Designing a nanobody against a Runella nucleotidyltransferase domain

A site that mixes exposed hydrophobic side chains with charged groups poses a double problem: a binder must cover the nonpolar surface while replacing the water it strips from polar atoms. The site considered here, on the polymerase beta nucleotidyltransferase domain-containing protein from Runella, was of this kind, with leucines and isoleucines lying among acidic and basic residues. None of these nanobodies was made or assayed, so every structure and every effect on binding is a prediction.

The target sequence was: MQSLTTIIQYLENSLFFQTYNLEKIGIFGSVAREEDANDLDLLIDGDPSDFKKWIQFKEKIEADLAIKVDIMFEKYADPIILYRAKKDLIYATRH

The starting nanobody (VHH) was: DVQLQASGGGSVQAGGSLRLSCVASQNISNAYLLGWYRQVPGSQRERVALIYRDQIRYAGSVEGRFTISRDNAKNSIYLQMNNLKPEDSAVYYCRAAWTNDYWGQGTQVTVSS

The predicted pose of the binder on its target:
Amino acid sequence: MQSLTTIIQYLENSLFFQTYNLEKIGIFGSVAREEDANDLDLLIDGDPSDFKKWIQFKEKIEADLAIKVDIMFEKYADPIILYRAKKDLIYATRH
Amino acid sequence: DVQLQASGGGSVQAGGSLRLSCVASQNISNAYLLGWYRQVPGSQRERVALIYRDQIRYAGSVEGRFTISRDNAKNSIYLQMNNLKPEDSAVYYCRAAWTNDYWGQGTQVTVSS
Repeated sequence: MQSLTTIIQYLENSLFFQTYNLEKIGIFGSVAREEDANDLDLLIDGDPSDFKKWIQFKEKIEADLAIKVDIMFEKYADPIILYRAKKDLIYATRH
Repeated sequence: DVQLQASGGGSVQAGGSLRLSCVASQNISNAYLLGWYRQVPGSQRERVALIYRDQIRYAGSVEGRFTISRDNAKNSIYLQMNNLKPEDSAVYYCRAAWTNDYWGQGTQVTVSS
């Protein structure tokens, strides 16, 4: 199982920010809490209608880290679910 | 080759306070992660508090009572523990990560009712 620190370093050392036009990628859920996790939960500030972009983004991470990736889009998320995610939320950032 | 020395544990009655300290043998200003974890015998080590860059997170059981902080000039990481409960009794470990991940030796906290 990939650790929180390894996942953050992977994201920050990759070209994801430039390639997918992101300033930050949020990690939440069990990975962010450093608990046993089956999935990597990511919070993205992006438009989910850009379907091919986000499939490519998700599939690249899943292949590199060998973990299922679930994406939540911040502006389209249920406010209660987003509030709970933000309790655990840790951002990988550009630079 | 990096050493973390934890201290400040002890025995205290419920409702009391303790301040844990952790001194690193190298500069902590550029560490990616600083944290405090605790463990009781027979259980997995649990995270209590984390600093990642400028982001701070607490376990729900200690939020509002514990405060993690750092003093880069002293290469030190602190955990201020207020309103202590018997459930807080554990060995507390500090953690710091640069390229590699390092742990302190632990300091015992015992809270009596």

Numbering ran sequentially along each chain, without an antibody scheme. In the starting model, the binder's framework residues Y37 and R47 and its CDR3 residue R95 converged on target E34, the tyrosine by a hydrogen bond and the arginines by salt bridges. In CDR2, Y52 lay against target I8 and I90 and hydrogen-bonded to target E12, which also paired with binder R53. Binder Q55 and R57 hydrogen-bonded to the backbone of target Y91 and L89, respectively. Each candidate was compared with the reference, meaning the best design up to that point.

The first candidate, A31S in CDR1, outperformed the starting design in silico by a wide margin. Neither alanine nor serine held a lasting contact with the target. Elsewhere, binder L33 gained packing on target L4, and binder W98 reached target I8 and hydrogen-bonded through its backbone to Q9, while binder Y52 left target I90. The serine may have acted indirectly, by changing how the loops sat. This design became the reference.

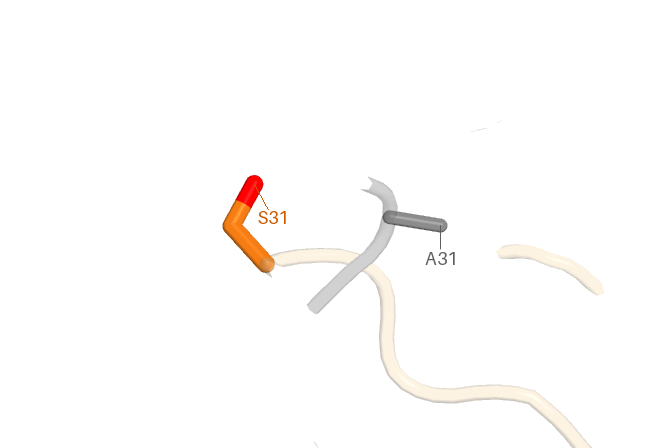
A31S is shown with the old binder laid onto the new pose, the old side chain gray and the new one orange; target residues, blue in close-ups, are too distant to appear. Dashes in these pictures mark polar contacts in a single prediction; some don't hold up in repeat predictions, and the text doesn't count them.

R57L, in CDR2, made no appreciable difference in silico and was not kept. Arginine had hydrogen-bonded to the backbone of target L89 and rested on I90. Leucine instead lay against target D88 and L89, and binder Y52 regained target I90. The new packing may have offset the missing hydrogen bond.

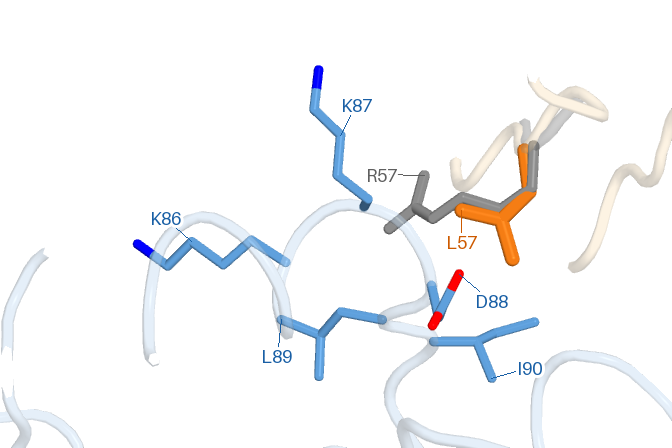
R57L is shown beside target K86 through I90.

The CDR1 mutation L33I underperformed the reference in silico. Leucine had touched L4 and T5 on a target helix, whereas isoleucine touched T5 and I8, and binder W98 lost its own contact with I8. Isoleucine branches closer to the backbone, so shape probably mattered here as well as hydrophobicity.

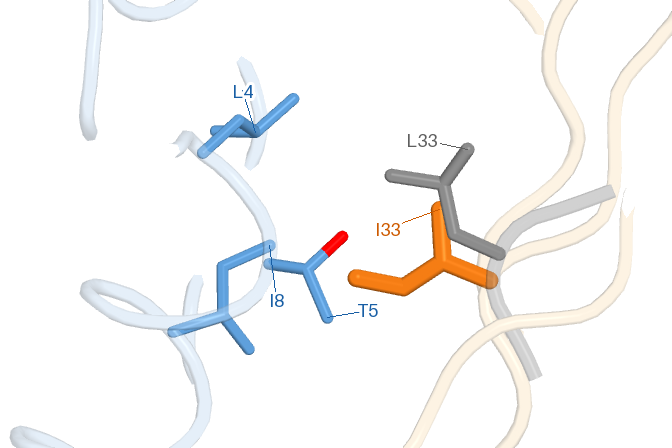
L33I is shown with target L4, T5 and I8.

A97E, in CDR3, was expected to help and was carried forward. Alanine had only grazed target T5, but glutamate packed against it and formed a hydrogen bond. Binder L33 also gained target I8 and binder W98 gained target T5, although binder R53 lost a hydrogen bond to target H95. The closer fit to the helix apparently outweighed placing a negative charge near target E34.

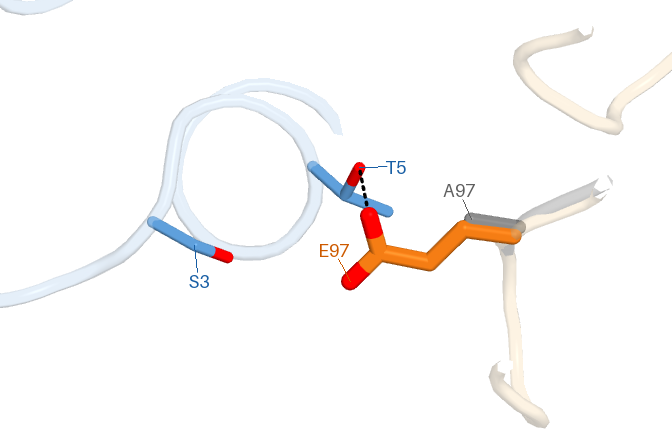
A97E is shown with target S3 and T5.

With Y52D in CDR2, the next candidate underperformed badly in silico. Tyrosine had covered target I8 and hydrogen-bonded to E12, but the aspartate variant could not be placed reliably on the target. A short carboxylate would plausibly lose the packing and repel E12.

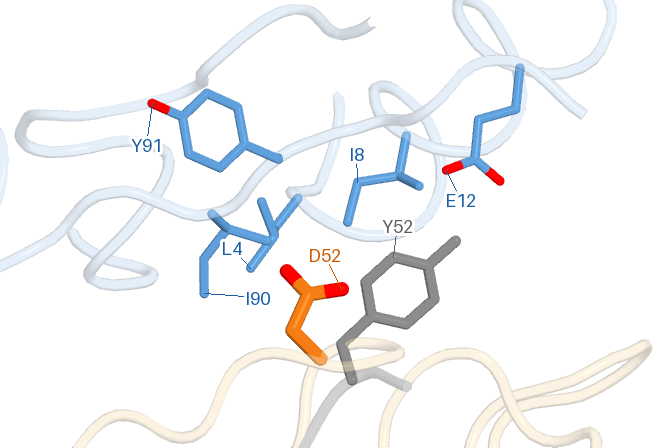
Y52D is laid onto the earlier design's pose, with target L4, I8, E12, I90 and Y91.

Combining L33I with W98G in CDR3 was expected to hurt greatly. Isoleucine retained target L4 and T5 but lost I8. Tryptophan had spread across target T5, I8 and Q9, with a backbone hydrogen bond to Q9, whereas glycine merely skimmed T5 and Q9. Removing the large ring was a likely cost, but L33I had already been unfavorable alone, and the two effects could not be separated.

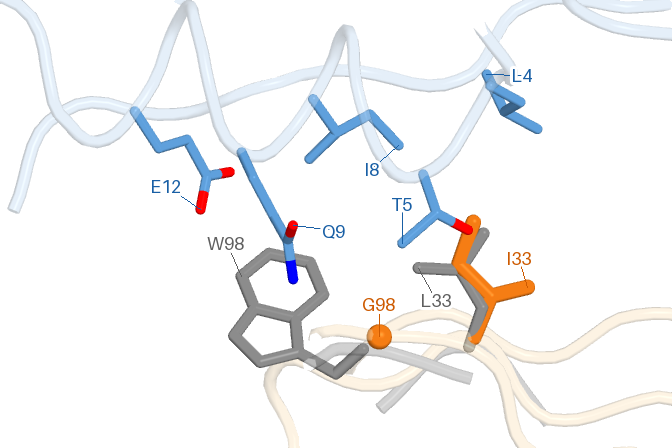
L33I and W98G are shown with target L4, T5, I8, Q9 and E12.

Q55F in CDR2 together with W98L also underperformed by a large margin in silico. Phenylalanine stayed against target I90 and Y91 but could not reproduce glutamine's hydrogen bond to the Y91 backbone. Leucine hardly reached target T5 and Q9, and binder L33 lost target L4 and I8. New contacts by binder Y52 and R57 evidently did not compensate, though neither mutation could be blamed alone.

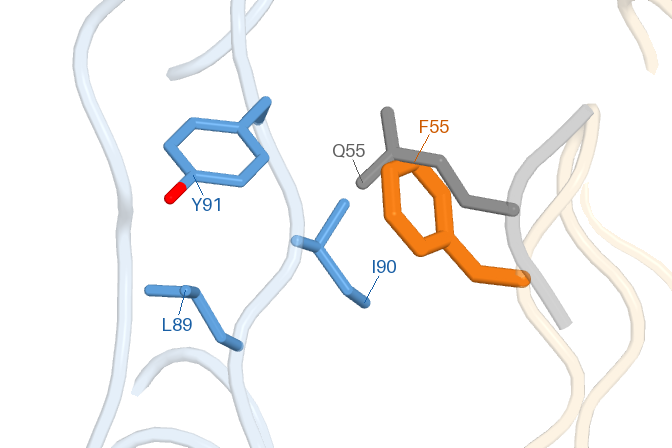
Q55F is shown with target L89, I90 and Y91.

Y52N was expected to hurt severely. Asparagine kept neither the packing on target I8 nor the hydrogen bond to E12, and binder Y37 lost its packing on target E34. Because asparagine is neutral, charge repulsion could not explain both this result and Y52D. The shared problem was more likely the loss of tyrosine's reach and ring surface.

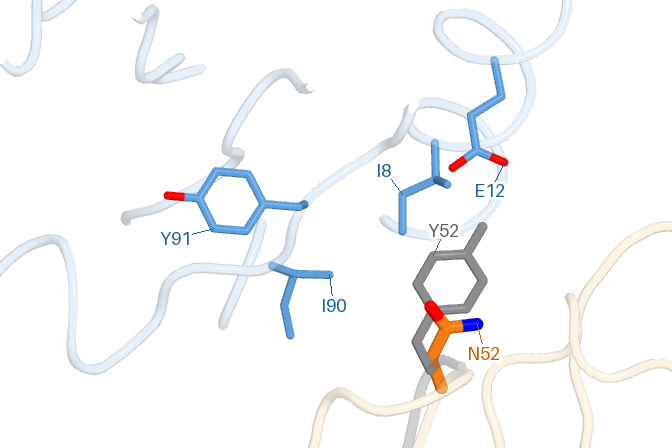
Y52N is shown with target I8, E12, I90 and Y91.

The R57Y candidate strongly underperformed the reference in silico. Arginine had engaged the backbone of target L89 and leaned on I90, but with tyrosine no dependable binding arrangement emerged. A rigid ring may have fitted poorly where arginine and leucine were accommodated, although there were no reliable contacts to confirm this.

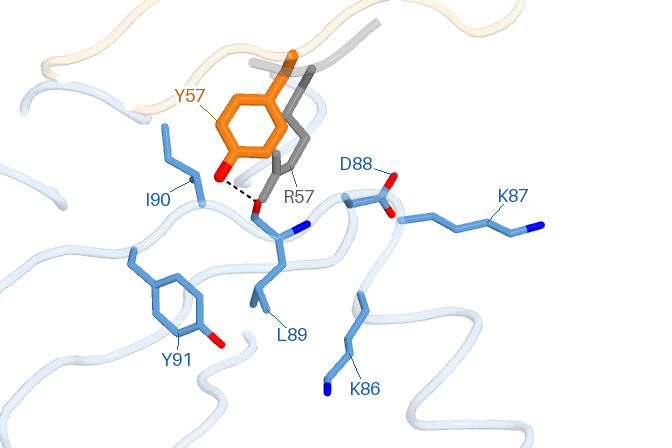
R57Y is shown beside target K86 through Y91.

In CDR3, R95L was expected to hurt a great deal. It removed a salt bridge to target E34, and the modelled complex became uncertain. An enclosed carboxylate needs polar partners in place of water, and leucine offers none, which suggested that this charge pair helped anchor the binder.

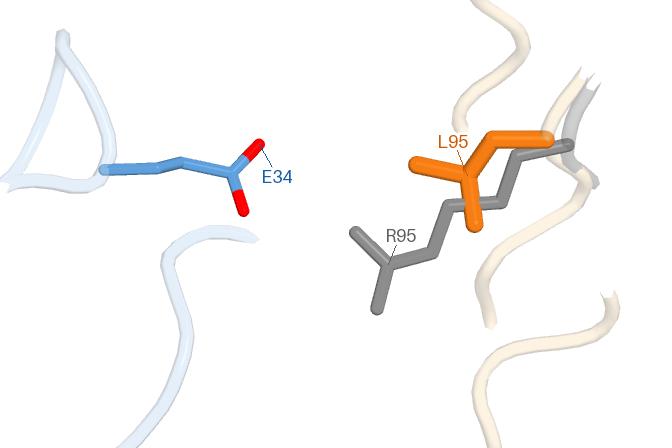
R95L is shown with target E34.

The CDR2 pair Q55M and R57I heavily underperformed in silico. The original residues had hydrogen-bonded to the backbone of target Y91 and L89, and the variant had no trustworthy placement. Neither new side chain can donate a hydrogen bond. Losing both bonds may have been too costly, but isoleucine's shape could also have contributed.

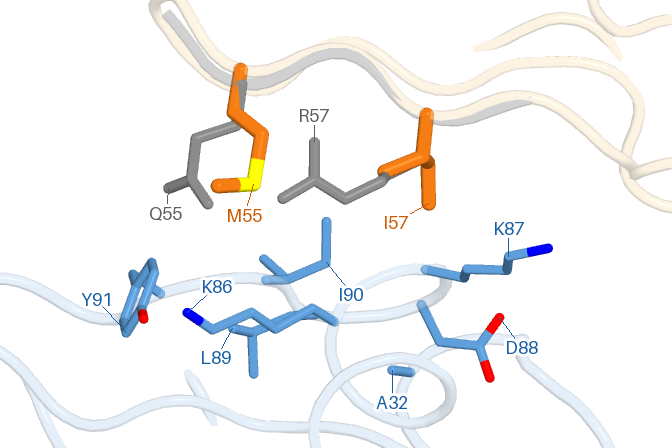
Q55M and R57I are laid onto the earlier design's pose, with target A32 and K86 through Y91.

R57F was expected to hurt substantially. Phenylalanine lay against target L89 and I90 without the backbone hydrogen bond, while binder L50 lost its packing on target I90 and binder Y37 its packing on target E34. Leucine had given up the same bond at no clear cost, so aromatic bulk disturbing the wider fit was the better explanation, and it also fitted R57Y.

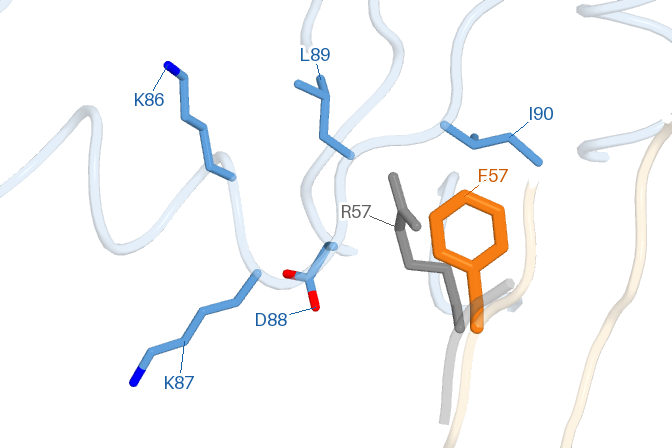
R57F is shown beside target K86 through I90.

Back in CDR1, L33S underperformed sharply in silico. Leucine had spanned target L4, T5 and I8, but serine reached only T5, to which it hydrogen-bonded. Binder W98 also lost target I8, while binder E97 gained a hydrogen bond to target S3. The added polar contacts seemed a poor exchange for covering the helix's hydrophobic face.

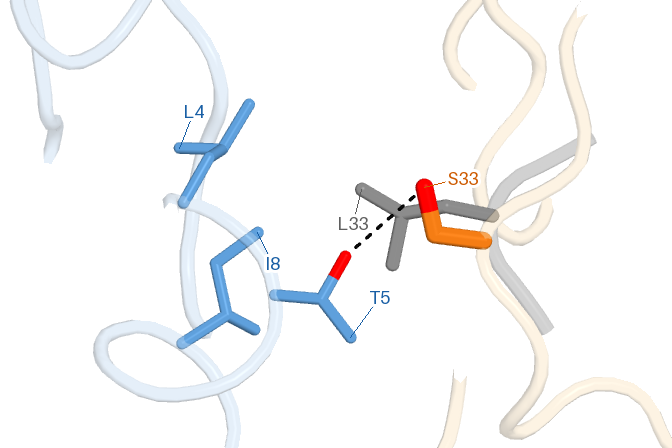
L33S is shown with target L4, T5 and I8.

A candidate with S29P and N30Y, both in CDR1, outperformed the reference in silico and replaced it. Neither position touched the target consistently before or after, so the contacts did not explain the gain. Proline restricts the backbone and might have steadied the loop, but neither mutation was tried alone.

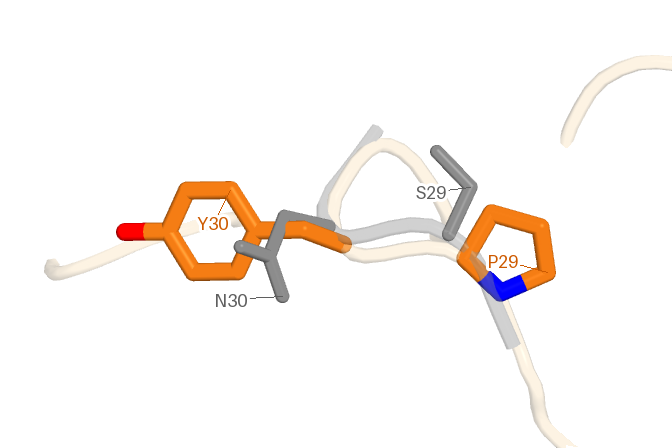
S29P and N30Y are shown, with no target residue near enough to draw.

R53F, in CDR2, was expected to hurt. In this reference the arginine only brushed target H95, and phenylalanine packed against that residue. The extra contact did not account for the decline. One possibility was that a positive charge remained useful near target E12, the arginine's partner in the starting model.

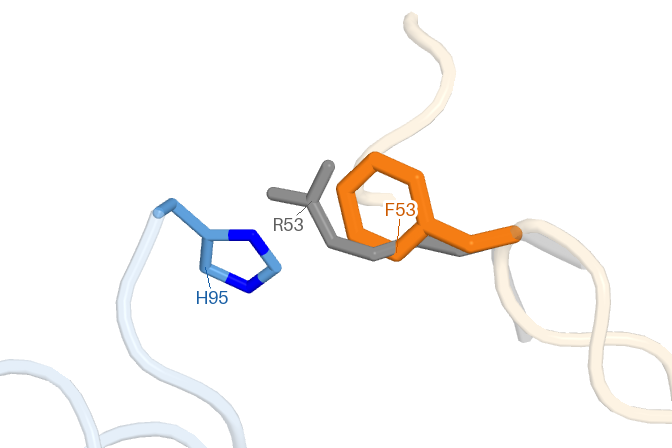
R53F is shown with target H95.

Y32P in CDR1 with N100G in CDR3 greatly underperformed in silico. Neither position had a persistent target contact in either form. Yet binder L33 lost target I8 and binder W98 lost target T5 and I8, even as binder R53 gained polar contacts with target E12 and T93. Proline and glycine both alter backbone preferences, so either might have shifted the loops that covered the helix.

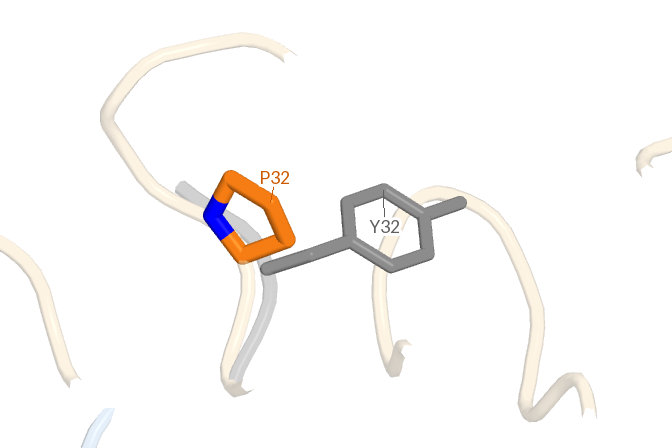
Y32P is shown, with no target residue near enough to draw.

Together, L33F and R53Y were expected to hurt markedly. Phenylalanine kept target L4, T5 and I8 and extended to I90, which binder L50 no longer touched. The new tyrosine rested on target H95, and binder Y52 gained a hydrogen bond to that histidine. The ring at position 33 may have crowded L50, but an aromatic residue at 53 had already been unfavorable, so the cause remained unresolved.

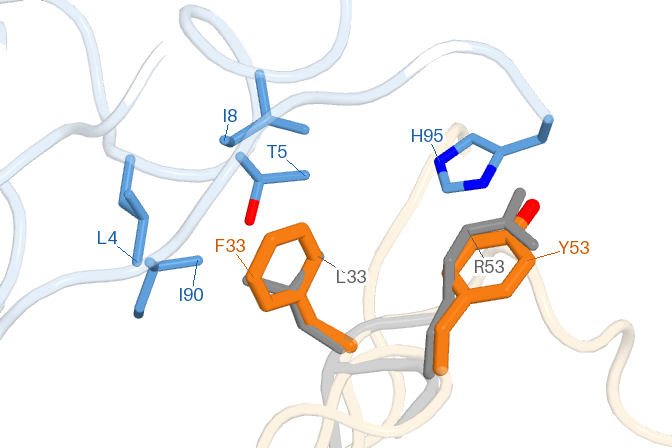
L33F and R53Y are shown with target L4, T5, I8, I90 and H95.

The candidate carrying Y52V and Q55F underperformed by a wide margin in silico. It removed the side chains that had hydrogen-bonded to target E12 and the backbone of Y91, and no convincing complex was obtained. This agreed with the earlier results for short residues at 52, without isolating either mutation.

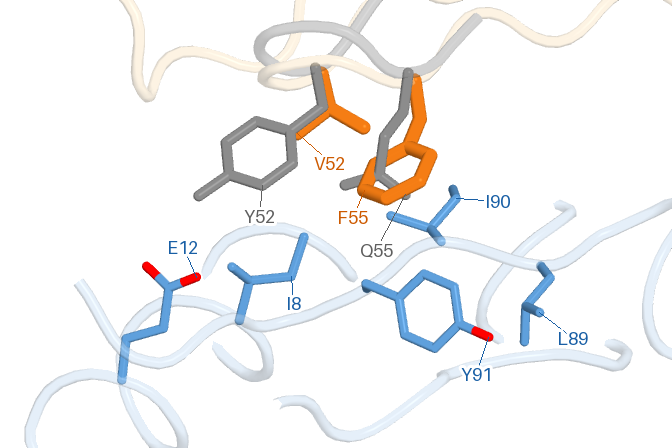
Y52V and Q55F are shown with target I8, E12, L89, I90 and Y91.

L50M, in CDR2, was expected neither to help nor to hurt, and the reference stayed. Methionine covered target I90 as leucine had, although binder L33 lost target I8 and binder R57 lost target I90. Either aliphatic side chain appeared adequate here.

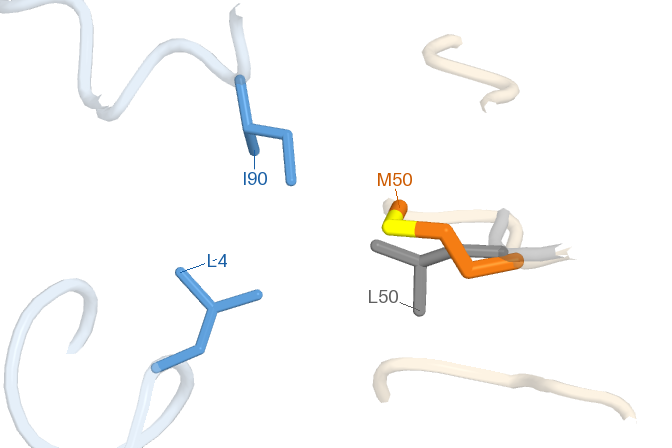
L50M is shown with target L4 and I90.

The best design overall therefore carried S29P, N30Y, A31S and A97E. It far outperformed the starting nanobody in silico, and its interface was predicted with confidence.

Its sequence was: DVQLQASGGGSVQAGGSLRLSCVASQNIPYSYLLGWYRQVPGSQRERVALIYRDQIRYAGSVEGRFTISRDNAKNSIYLQMNNLKPEDSAVYYCRAEWTNDYWGQGTQVTVSS

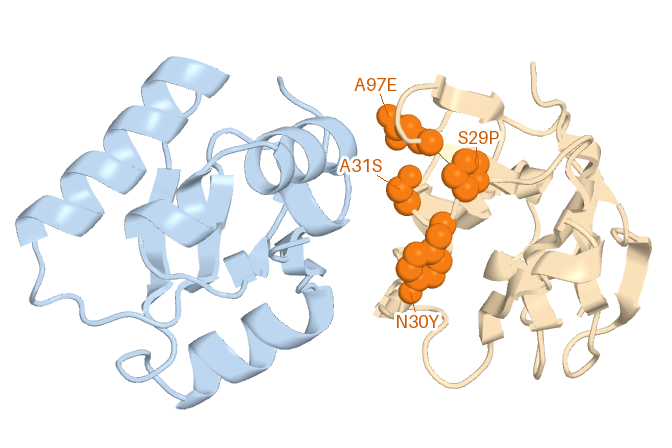
The whole final complex is shown with the target pale blue, the binder pale orange and the side chains that differ from the start as orange spheres.

The predictions favored a binder that served three parts of this target. On the helix bearing target L4, T5, I8, Q9 and E12, they favored leucine at binder position 33 and probably a large ring at 98 for cover, glutamate at 97 to hydrogen-bond to T5, and tyrosine at 52 to reach both I8 and E12. Around target E34 they favored a positive partner at binder 95, accompanied by Y37 and R47, which were never varied. Along target L89 to Y91, they accepted leucine or methionine at binder 50 and arginine or leucine at 57. Glutamine at 55 supplied a hydrogen bond to the target backbone, though it was only ever changed alongside another residue.

Outside the direct contacts, the predictions favored binder S31 and the pair P29 and Y30, but disfavored P32 combined with G100. They also argued against short side chains at 52, isoleucine or serine at 33, aromatic rings at 53 or 57, and leucine in place of the charge at 95. Above all, they favored keeping the helix covered and the target's glutamates partnered, since new contacts elsewhere seldom made up for losing either.